# Fitting a nanobody to a DUF721 domain

The site on this DUF721 domain-containing protein from Actinomycetota poses a problem of mixed chemistry. Across its helices, strands and loops, hydrophobic side chains lie close to lysines, glutamates and exposed backbone. A binder has to cover the greasy parts without leaving polar groups buried and unpaired. All structures and outcomes here come from computation, not from experiment.

Target sequence: MNREPEKINPNNNSLGINFKNSKKIENYITNSHYKWAEDVVAGPVLGDTLVVYVDNSRVKKIVQLDEQNLLINIEKNTKISLKNIDIQISNLKQ

Starting nanobody (VHH): QVQLQESGGGLVQAGGSLRLSCAASGSNISYYLKGWYRQAPGKQREFVAISLMEYAEYAGSVKGRFTISRDNAKNTVYLQMNSLEPEDTAVYYCNVERKAREYWGQGTQVTVSA

Folding the sequences together gives this model.
């Protein structure tokens, strides 16, 4: 990501809503019962999709198995309604 | 524990440019939520830019003129400020956050003269 082209979406929701919601979700996950909570980074909310960064494909599969439960619990605990999660593998241990 | 050191502020004429830097030490901030905020005299601190990974978002008043970026190898966050206006005059603060822990720099003064 050197010289990153800015991934700014001009049609993003108002400033702060995407990252404000991301912060609420990160706080929920940090305090949750999910054993993978320490192995992810909650990214922005883009429309009704949460971006989640995970370290490797094994963590991705574990999070995928919990996806529906996670979406329900996010809504219950943060009032943020989501349809799905976009899981991206990233080198989080850098 | 993360410590942040801002630099790059100063006096510039309207229409000019400045690049602010925020060097982090103590932890790798690659995966932290990174932001720039500013406070003019007599005003509340206001949001300027925020970034996580490849995503960024800006306050409406600076969109198109300011760019947040990063250099993970240097553990540093930047704010490129172009087409500066006197209304951009403020102390600019760097902020990073992860898992509800946030850290702030000391601030750097930016003064834009007419």
């Amino acid at each position: 990501m050197n010289r990153e082209p800015e991934k700014i979406n001009p049609n993003n929701n108002s400033l702060g809503i995407n990252f404000k919601n991301s912060k609420k979700i990160e706080n929920y996950i940090t305090n949750s019962h999910y054993k993978w909570a320490e192995d992810v980074v909650a990214g922005p909310v883009l429309g009704d999709t949460l971006v989640v960064y995970v370290d490797n494909s094994r963590v991705k599969k574990i999070v995928q198995l919990d996806e529906q439960n996670l979406l329900i619990n996010i809504e219950k605990n943060t009032k943020i309604s989501l349809k799905n999660i976009d899981i991206q593998i990233s080198n989080l241990k850098q | 524990q993360v410590q942040l050191q801002e630099s790059g502020g100063g006096l510039v004429q309207a229409g000019g440019s400045l690049r602010l830097s925020c060097a982090a030490s103590g932890s790798n901030i690659s995966y932290y939520l990174k932001g720039w905020y500013r406070q003019a005299p007599g005003k509340q601190r206001e949001f300027v830019a925020i970034s996580l990974m490849e995503y960024a978002e800006y306050a409406g008043s600076v969109k198109g003129r300011f760019t947040i970026s990063r250099d993970n190898a240097k553990n540093t966050v930047y704010l490129q400020m172009n087409s500066l206006e006197p209304e951009d005059t403020a102390v600019y603060y760097c902020n990073v956050e992860r898992k509800a822990r946030e850290y702030w720099g000391q601030g750097t003064q930016v003064t834009v003269s007419a």

Both chains are numbered sequentially, with no antibody numbering scheme. Every edit is in the binder, and each mutant is built on the current lead, the best design so far.

## The CDR3 edge and the CDR2 turn

Relative to the starting design, K99G is predicted to weaken the association with the target. In CDR3, K99 forms a salt bridge with target E38. Glycine only grazes target E26, N27 and T30, and the pose shifts. Losing the charge pair may be the cost, though glycine could also loosen the loop.

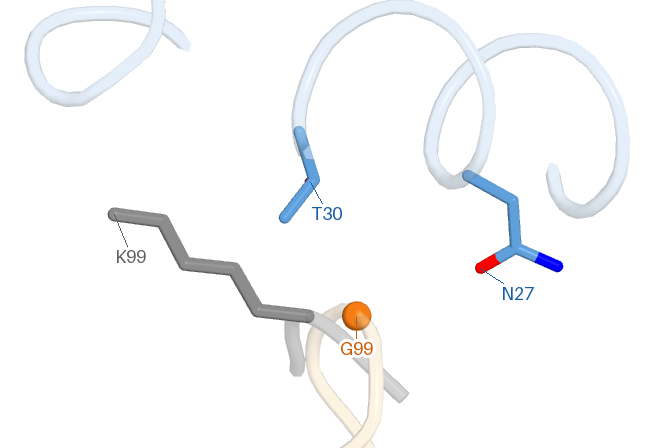
K99G near target N27 and T30, with the old binder laid onto the new pose; in close-ups the old side chain is gray, the new one orange and the target's residues blue. In every panel, a dashed line is a polar contact in that particular model; the discussion ignores those that don't recur across predictions.

The Y55A mutant probably binds far worse, the models suggest. In CDR2, Y55 packs against target K7, P44 and L46, and with alanine there the binder finds no reliable pose. A methyl group presumably cannot replace the broad face of the ring.

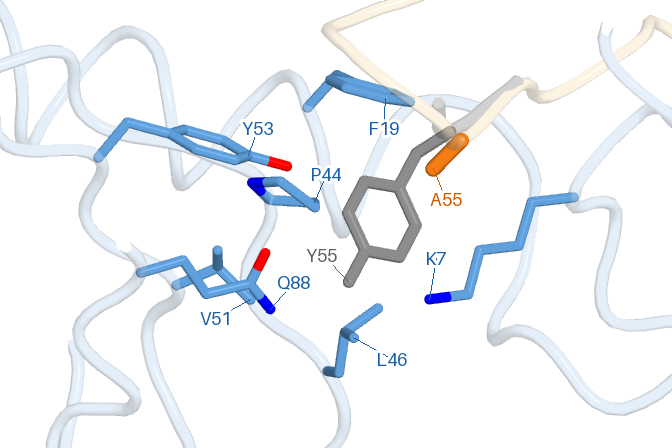
Y55A laid onto the earlier design's pose, with target K7, P44, L46 and Y53.

If the binder acquires E54Y, the complex is expected to be less stable. In CDR2, E54 lies against target K7, forms a salt bridge with it and hydrogen-bonds to target Y53. Tyrosine keeps no consistent contact and the pose moves, so the ring seems to offer nothing in exchange for the carboxylate.

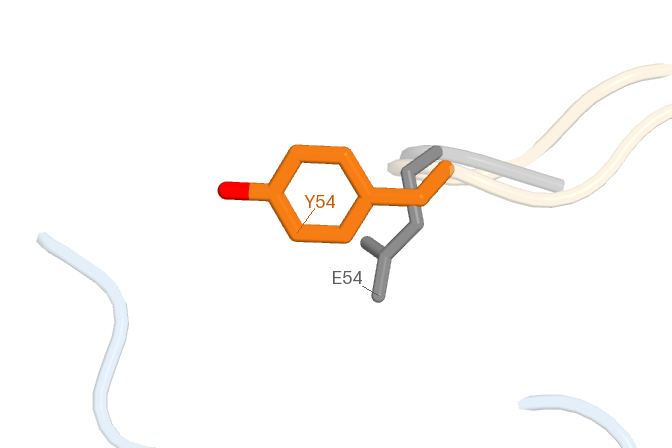
E54Y, with the old binder laid onto the new pose and no target residue close enough to draw.

## Around the target's F19 and P44

For L33Y, the predicted effect on binding is favorable. In CDR1, L33 rests on the target's helical F19 and K23. Tyrosine keeps both and adds target S22, while the pose shifts and the binder's K99 backbone gains a hydrogen bond to target E26. The gain could come from the ring or from the reseating. This mutant becomes the current lead.

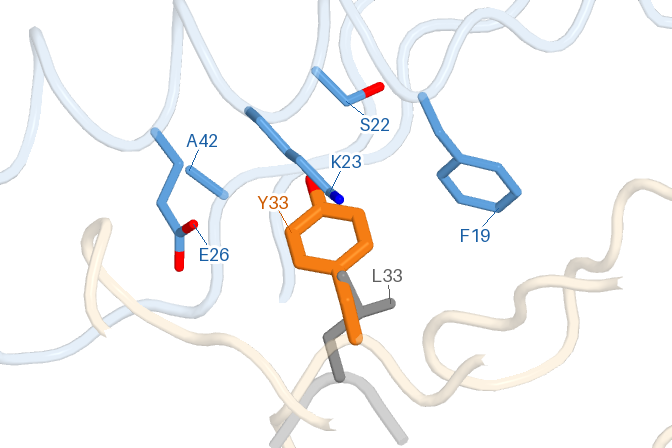
L33Y beside target F19, S22, K23 and E26.

Against this new lead, Y55R weakens the modelled association. Arginine leaves the tyrosine's partners, target P44 and L46, for target I17. Elsewhere, binder A56 reaches target I8 and binder R98 hydrogen-bonds to the backbone of target V40, but these additions apparently do not make up for the ring.

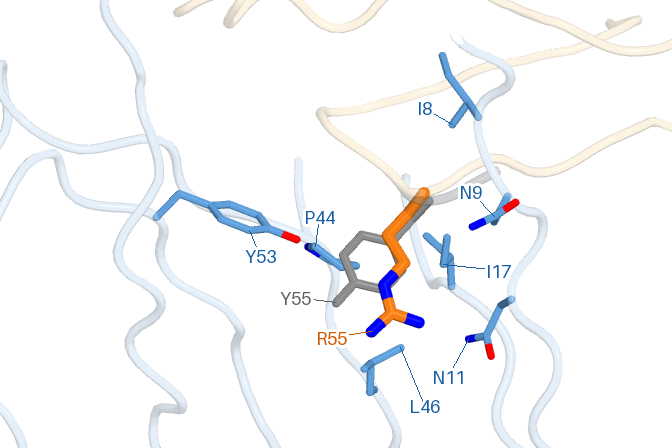
Y55R among target I8, I17, P44 and L46.

L52E is expected to bind worse than the current lead. In CDR2, L52 packs on target F19 and G43. Glutamate touches the same residues but brings a negative charge close to target E26. Repulsion and the cost of burying a carboxylate are the likely penalties.

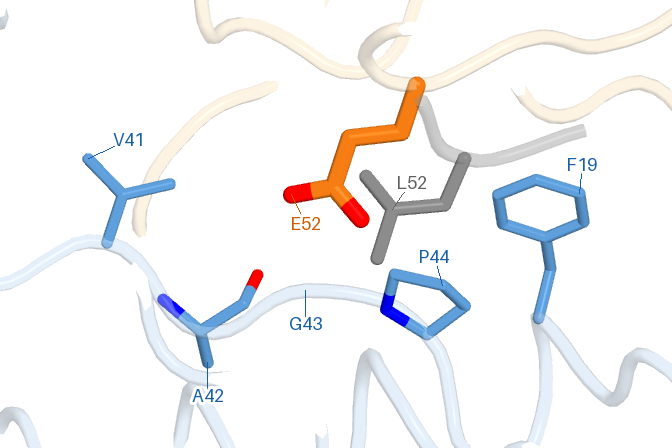
L52E beside target F19, G43 and P44.

With Y55K, the complex is predicted to be less stable. Lysine still lies on target P44 and L46, and in a shifted pose binder F47 gains target L15 while binder E57 bonds to the backbone of target G16. Taken with alanine and arginine, this suggests that the patch prefers a flat, rigid ring to a small or flexible side chain.

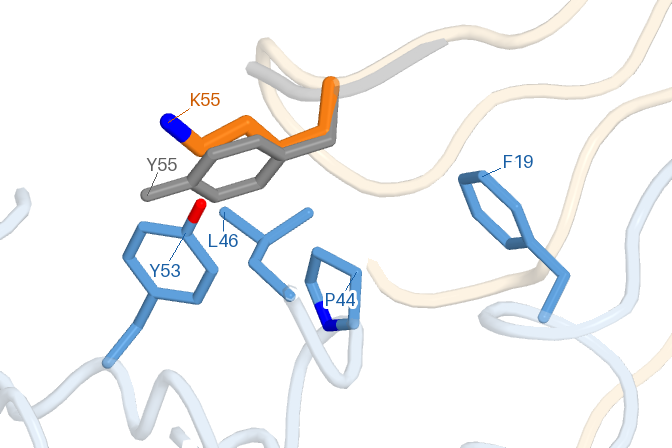
Y55K near target P44 and L46, with the old binder laid onto the new pose.

The computed effect of I50W on binding is unfavorable. In CDR2, I50 packs on target F19, and tryptophan keeps that contact while extending to target K23. The contacts alone do not explain the loss, although the indole may be too bulky to sit comfortably.

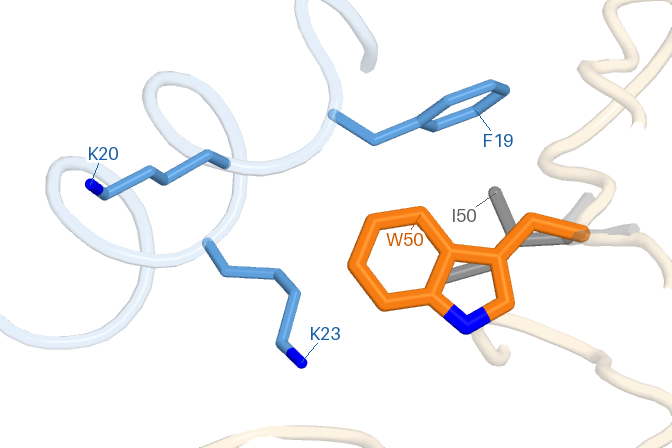
I50W beside target F19, K20 and K23.

## CDR1, from the target's tail to its helix

Relative to the current lead, S30R+Y31F is predicted to strengthen the association. Binder S30 has no lasting contact, whereas arginine hydrogen-bonds to target S90 and the backbone of N91 and Q94, near the C terminus. At binder position 31, phenylalanine keeps the packing on target V41 and L92 but gives up the tyrosine's hydrogen bonds to the backbone of L92 and K93. Arginine's reach and multiple donors plausibly suit an exposed backbone, but neither edit is tested alone, so the credit belongs to the pair. Both are carried forward.

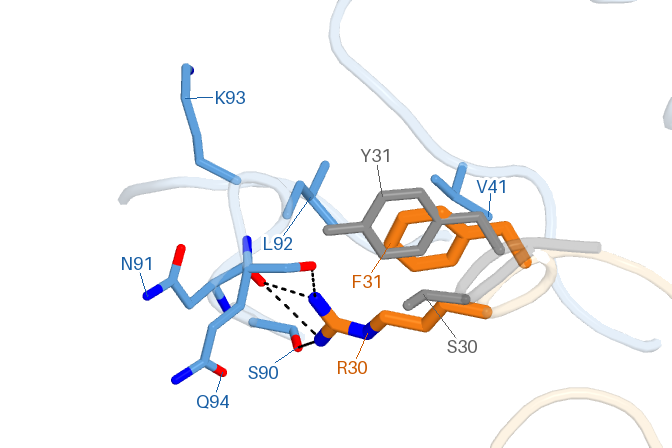
S30R+Y31F beside target V41, S90, N91, L92 and Q94.

Y33V probably binds better still, according to the prediction, and becomes the current lead. Tyrosine covers target F19, S22 and K23 and hydrogen-bonds to the K23 backbone. Valine touches only K23, and binder L52 loses target G43. The contacts do not account for this gain, and since tyrosine improves on leucine and valine on tyrosine, no simple size rule applies.

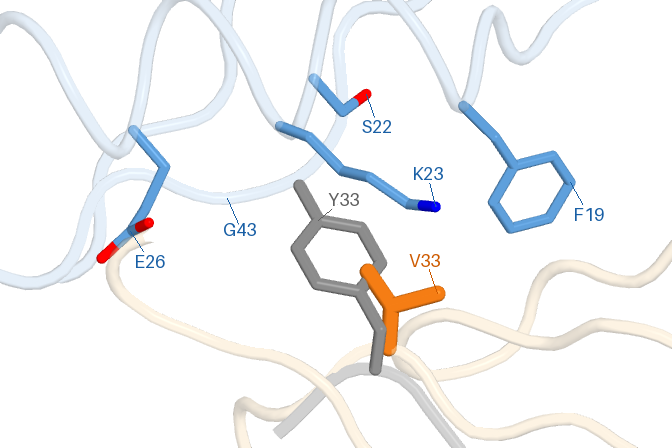
Y33V beside target F19, S22 and K23.

## CDR2 and the target's strands

If the binder takes on L52F, the modelled complex is far less stable. Leucine now packs on target F19 and P44, and phenylalanine adds target I17, S22 and G43. Touching more residues need not mean fitting better, and the ring may crowd the space between helix and strand. Together with L52E, this points to a moderately sized, uncharged side chain.

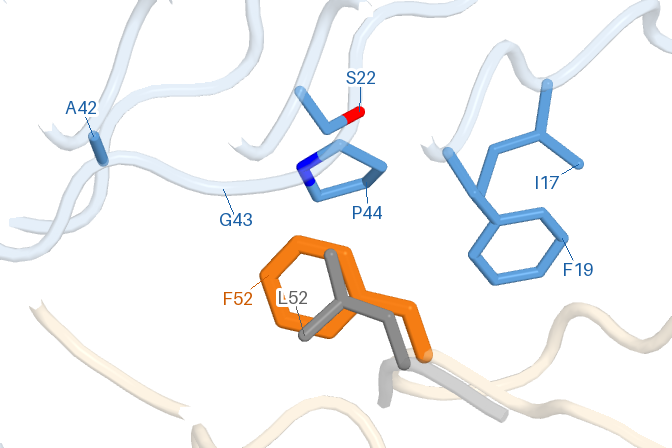
L52F among target I17, F19, S22, G43 and P44.

E54Y, tried on the present lead, again has an unfavorable predicted effect. This time the glutamate only brushes target I8 and Y53, so a lost salt bridge cannot be the general explanation. Tyrosine packs on target Y53 and forms a backbone-to-backbone hydrogen bond with target N9. Binder L52 regains target G43, but binder R30 loses its bond to target S90, which may offset the gains.

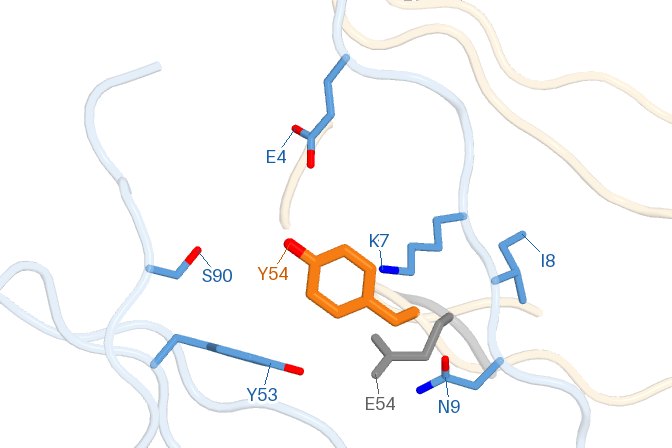
E54Y near target I8, N9, Y53 and S90.

## The target's L92 and F19 patches

Compared with the current lead, F31M+K99L weakens the computed association. Methionine keeps target L92 but trades V41 for Y53. Leucine preserves the backbone hydrogen bond to target E26 but loses the lysine's packing on T30. As the pose shifts, binder V33 moves from target K23 to F19, binder F47 gains target L15 and G16, and binder L52 and Y55 lose target P44 and I17 respectively. The loss cannot be assigned to either edit alone.

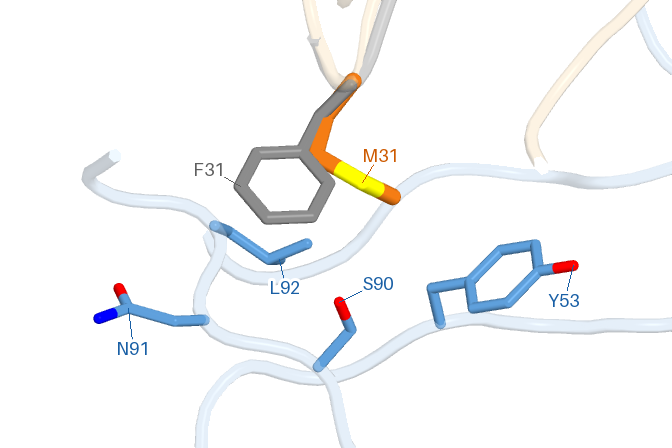
The F31M edit of F31M+K99L near target Y53 and L92, with the old binder laid onto the new pose.

F31H is predicted to bind far worse. Histidine stays on target L92 and hydrogen-bonds to S90, but leaves V41. In the shifted pose, binder R30 loses its bonds to target S90, N91 and Q94, and new CDR2 contacts with target Y53 and F19 do not compensate. A polar ring seems a poor match for this hydrophobic spot.

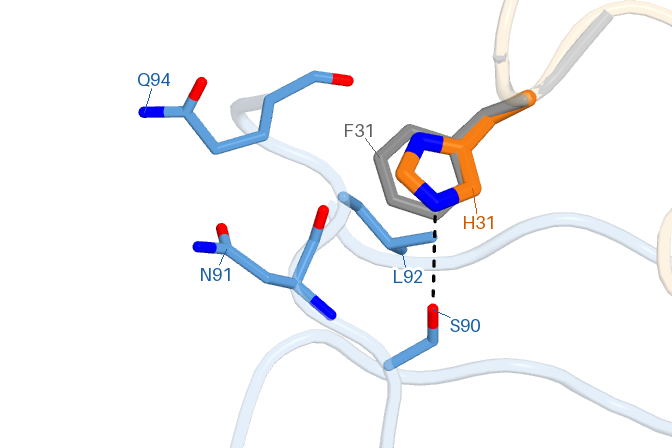
F31H near target S90, N91, L92 and Q94, with the old binder laid onto the new pose.

With S51I, the complex is expected to be less stable. In CDR2, serine barely reaches target I8 and F19, and isoleucine only skims F19. The pose shifts and binder E57 picks up target I17. The direct contacts explain little, so the branched side chain may instead disturb how the loop sits.

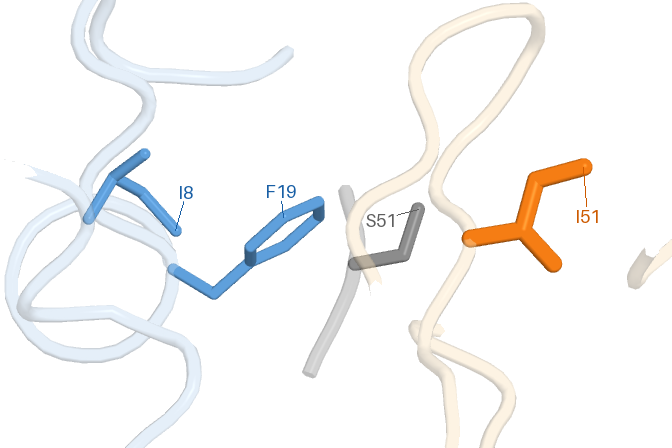
S51I near target I8 and F19.

For F31N, the modelled effect on binding is unfavorable. Asparagine retains target V41 and L92 and adds a hydrogen bond to the L92 backbone. The pose moves, however: binder R30 loses target S90, and binder L52 and Y55 lose target P44 and I17, while binder V33 and F47 gain contacts around target F19, L15 and G16. As with methionine and histidine, replacing the phenyl ring comes with a shifted pose, suggesting that it helps seat the binder.

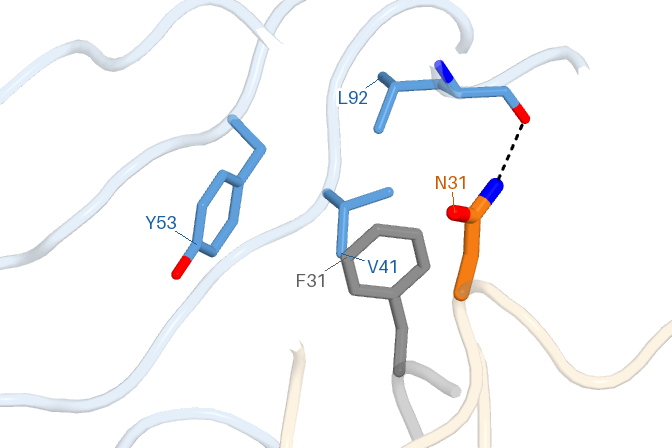
F31N among target V41, Y53 and L92.

## What the target wants from a binder

The best design carries S30R+Y31F+L33V relative to the start. It is predicted to bind far better, and its interface is modelled with confidence.

Final sequence: QVQLQESGGGLVQAGGSLRLSCAASGSNIRFYVKGWYRQAPGKQREFVAISLMEYAEYAGSVKGRFTISRDNAKNTVYLQMNSLEPEDTAVYYCNVERKAREYWGQGTQVTVSA

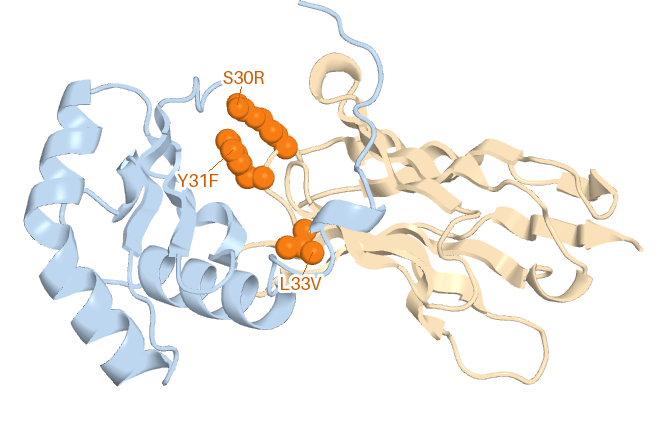
The final complex, with the target pale blue, the binder pale orange and the side chains that differ from the start as orange spheres.

The predictions favor a hydrophobic center built from binder I50 and L52 on target F19, with Y55 laying its ring across target I17, P44 and L46. In CDR1, they favor a nonpolar aromatic at position 31 against target V41 and L92, paired with an arginine at 30 that hydrogen-bonds to the target's tail. Valine is the best residue tried at binder position 33, beside target K23, though the reason is unclear.

Complementary charges line the rim, where binder E97, R98 and R70 pair with target K23, E26 and E6 respectively, although no edit tests those pairs. The models also favor keeping the binder's S51, E54 and K99.

They disfavor large aromatics at binder positions 50, 52 and 54, an acid at 52, polar residues such as histidine or asparagine at 31, and small or positively charged replacements for Y55. Extra contacts are no guarantee here, since several mutants touch more of the target and are still predicted to bind worse.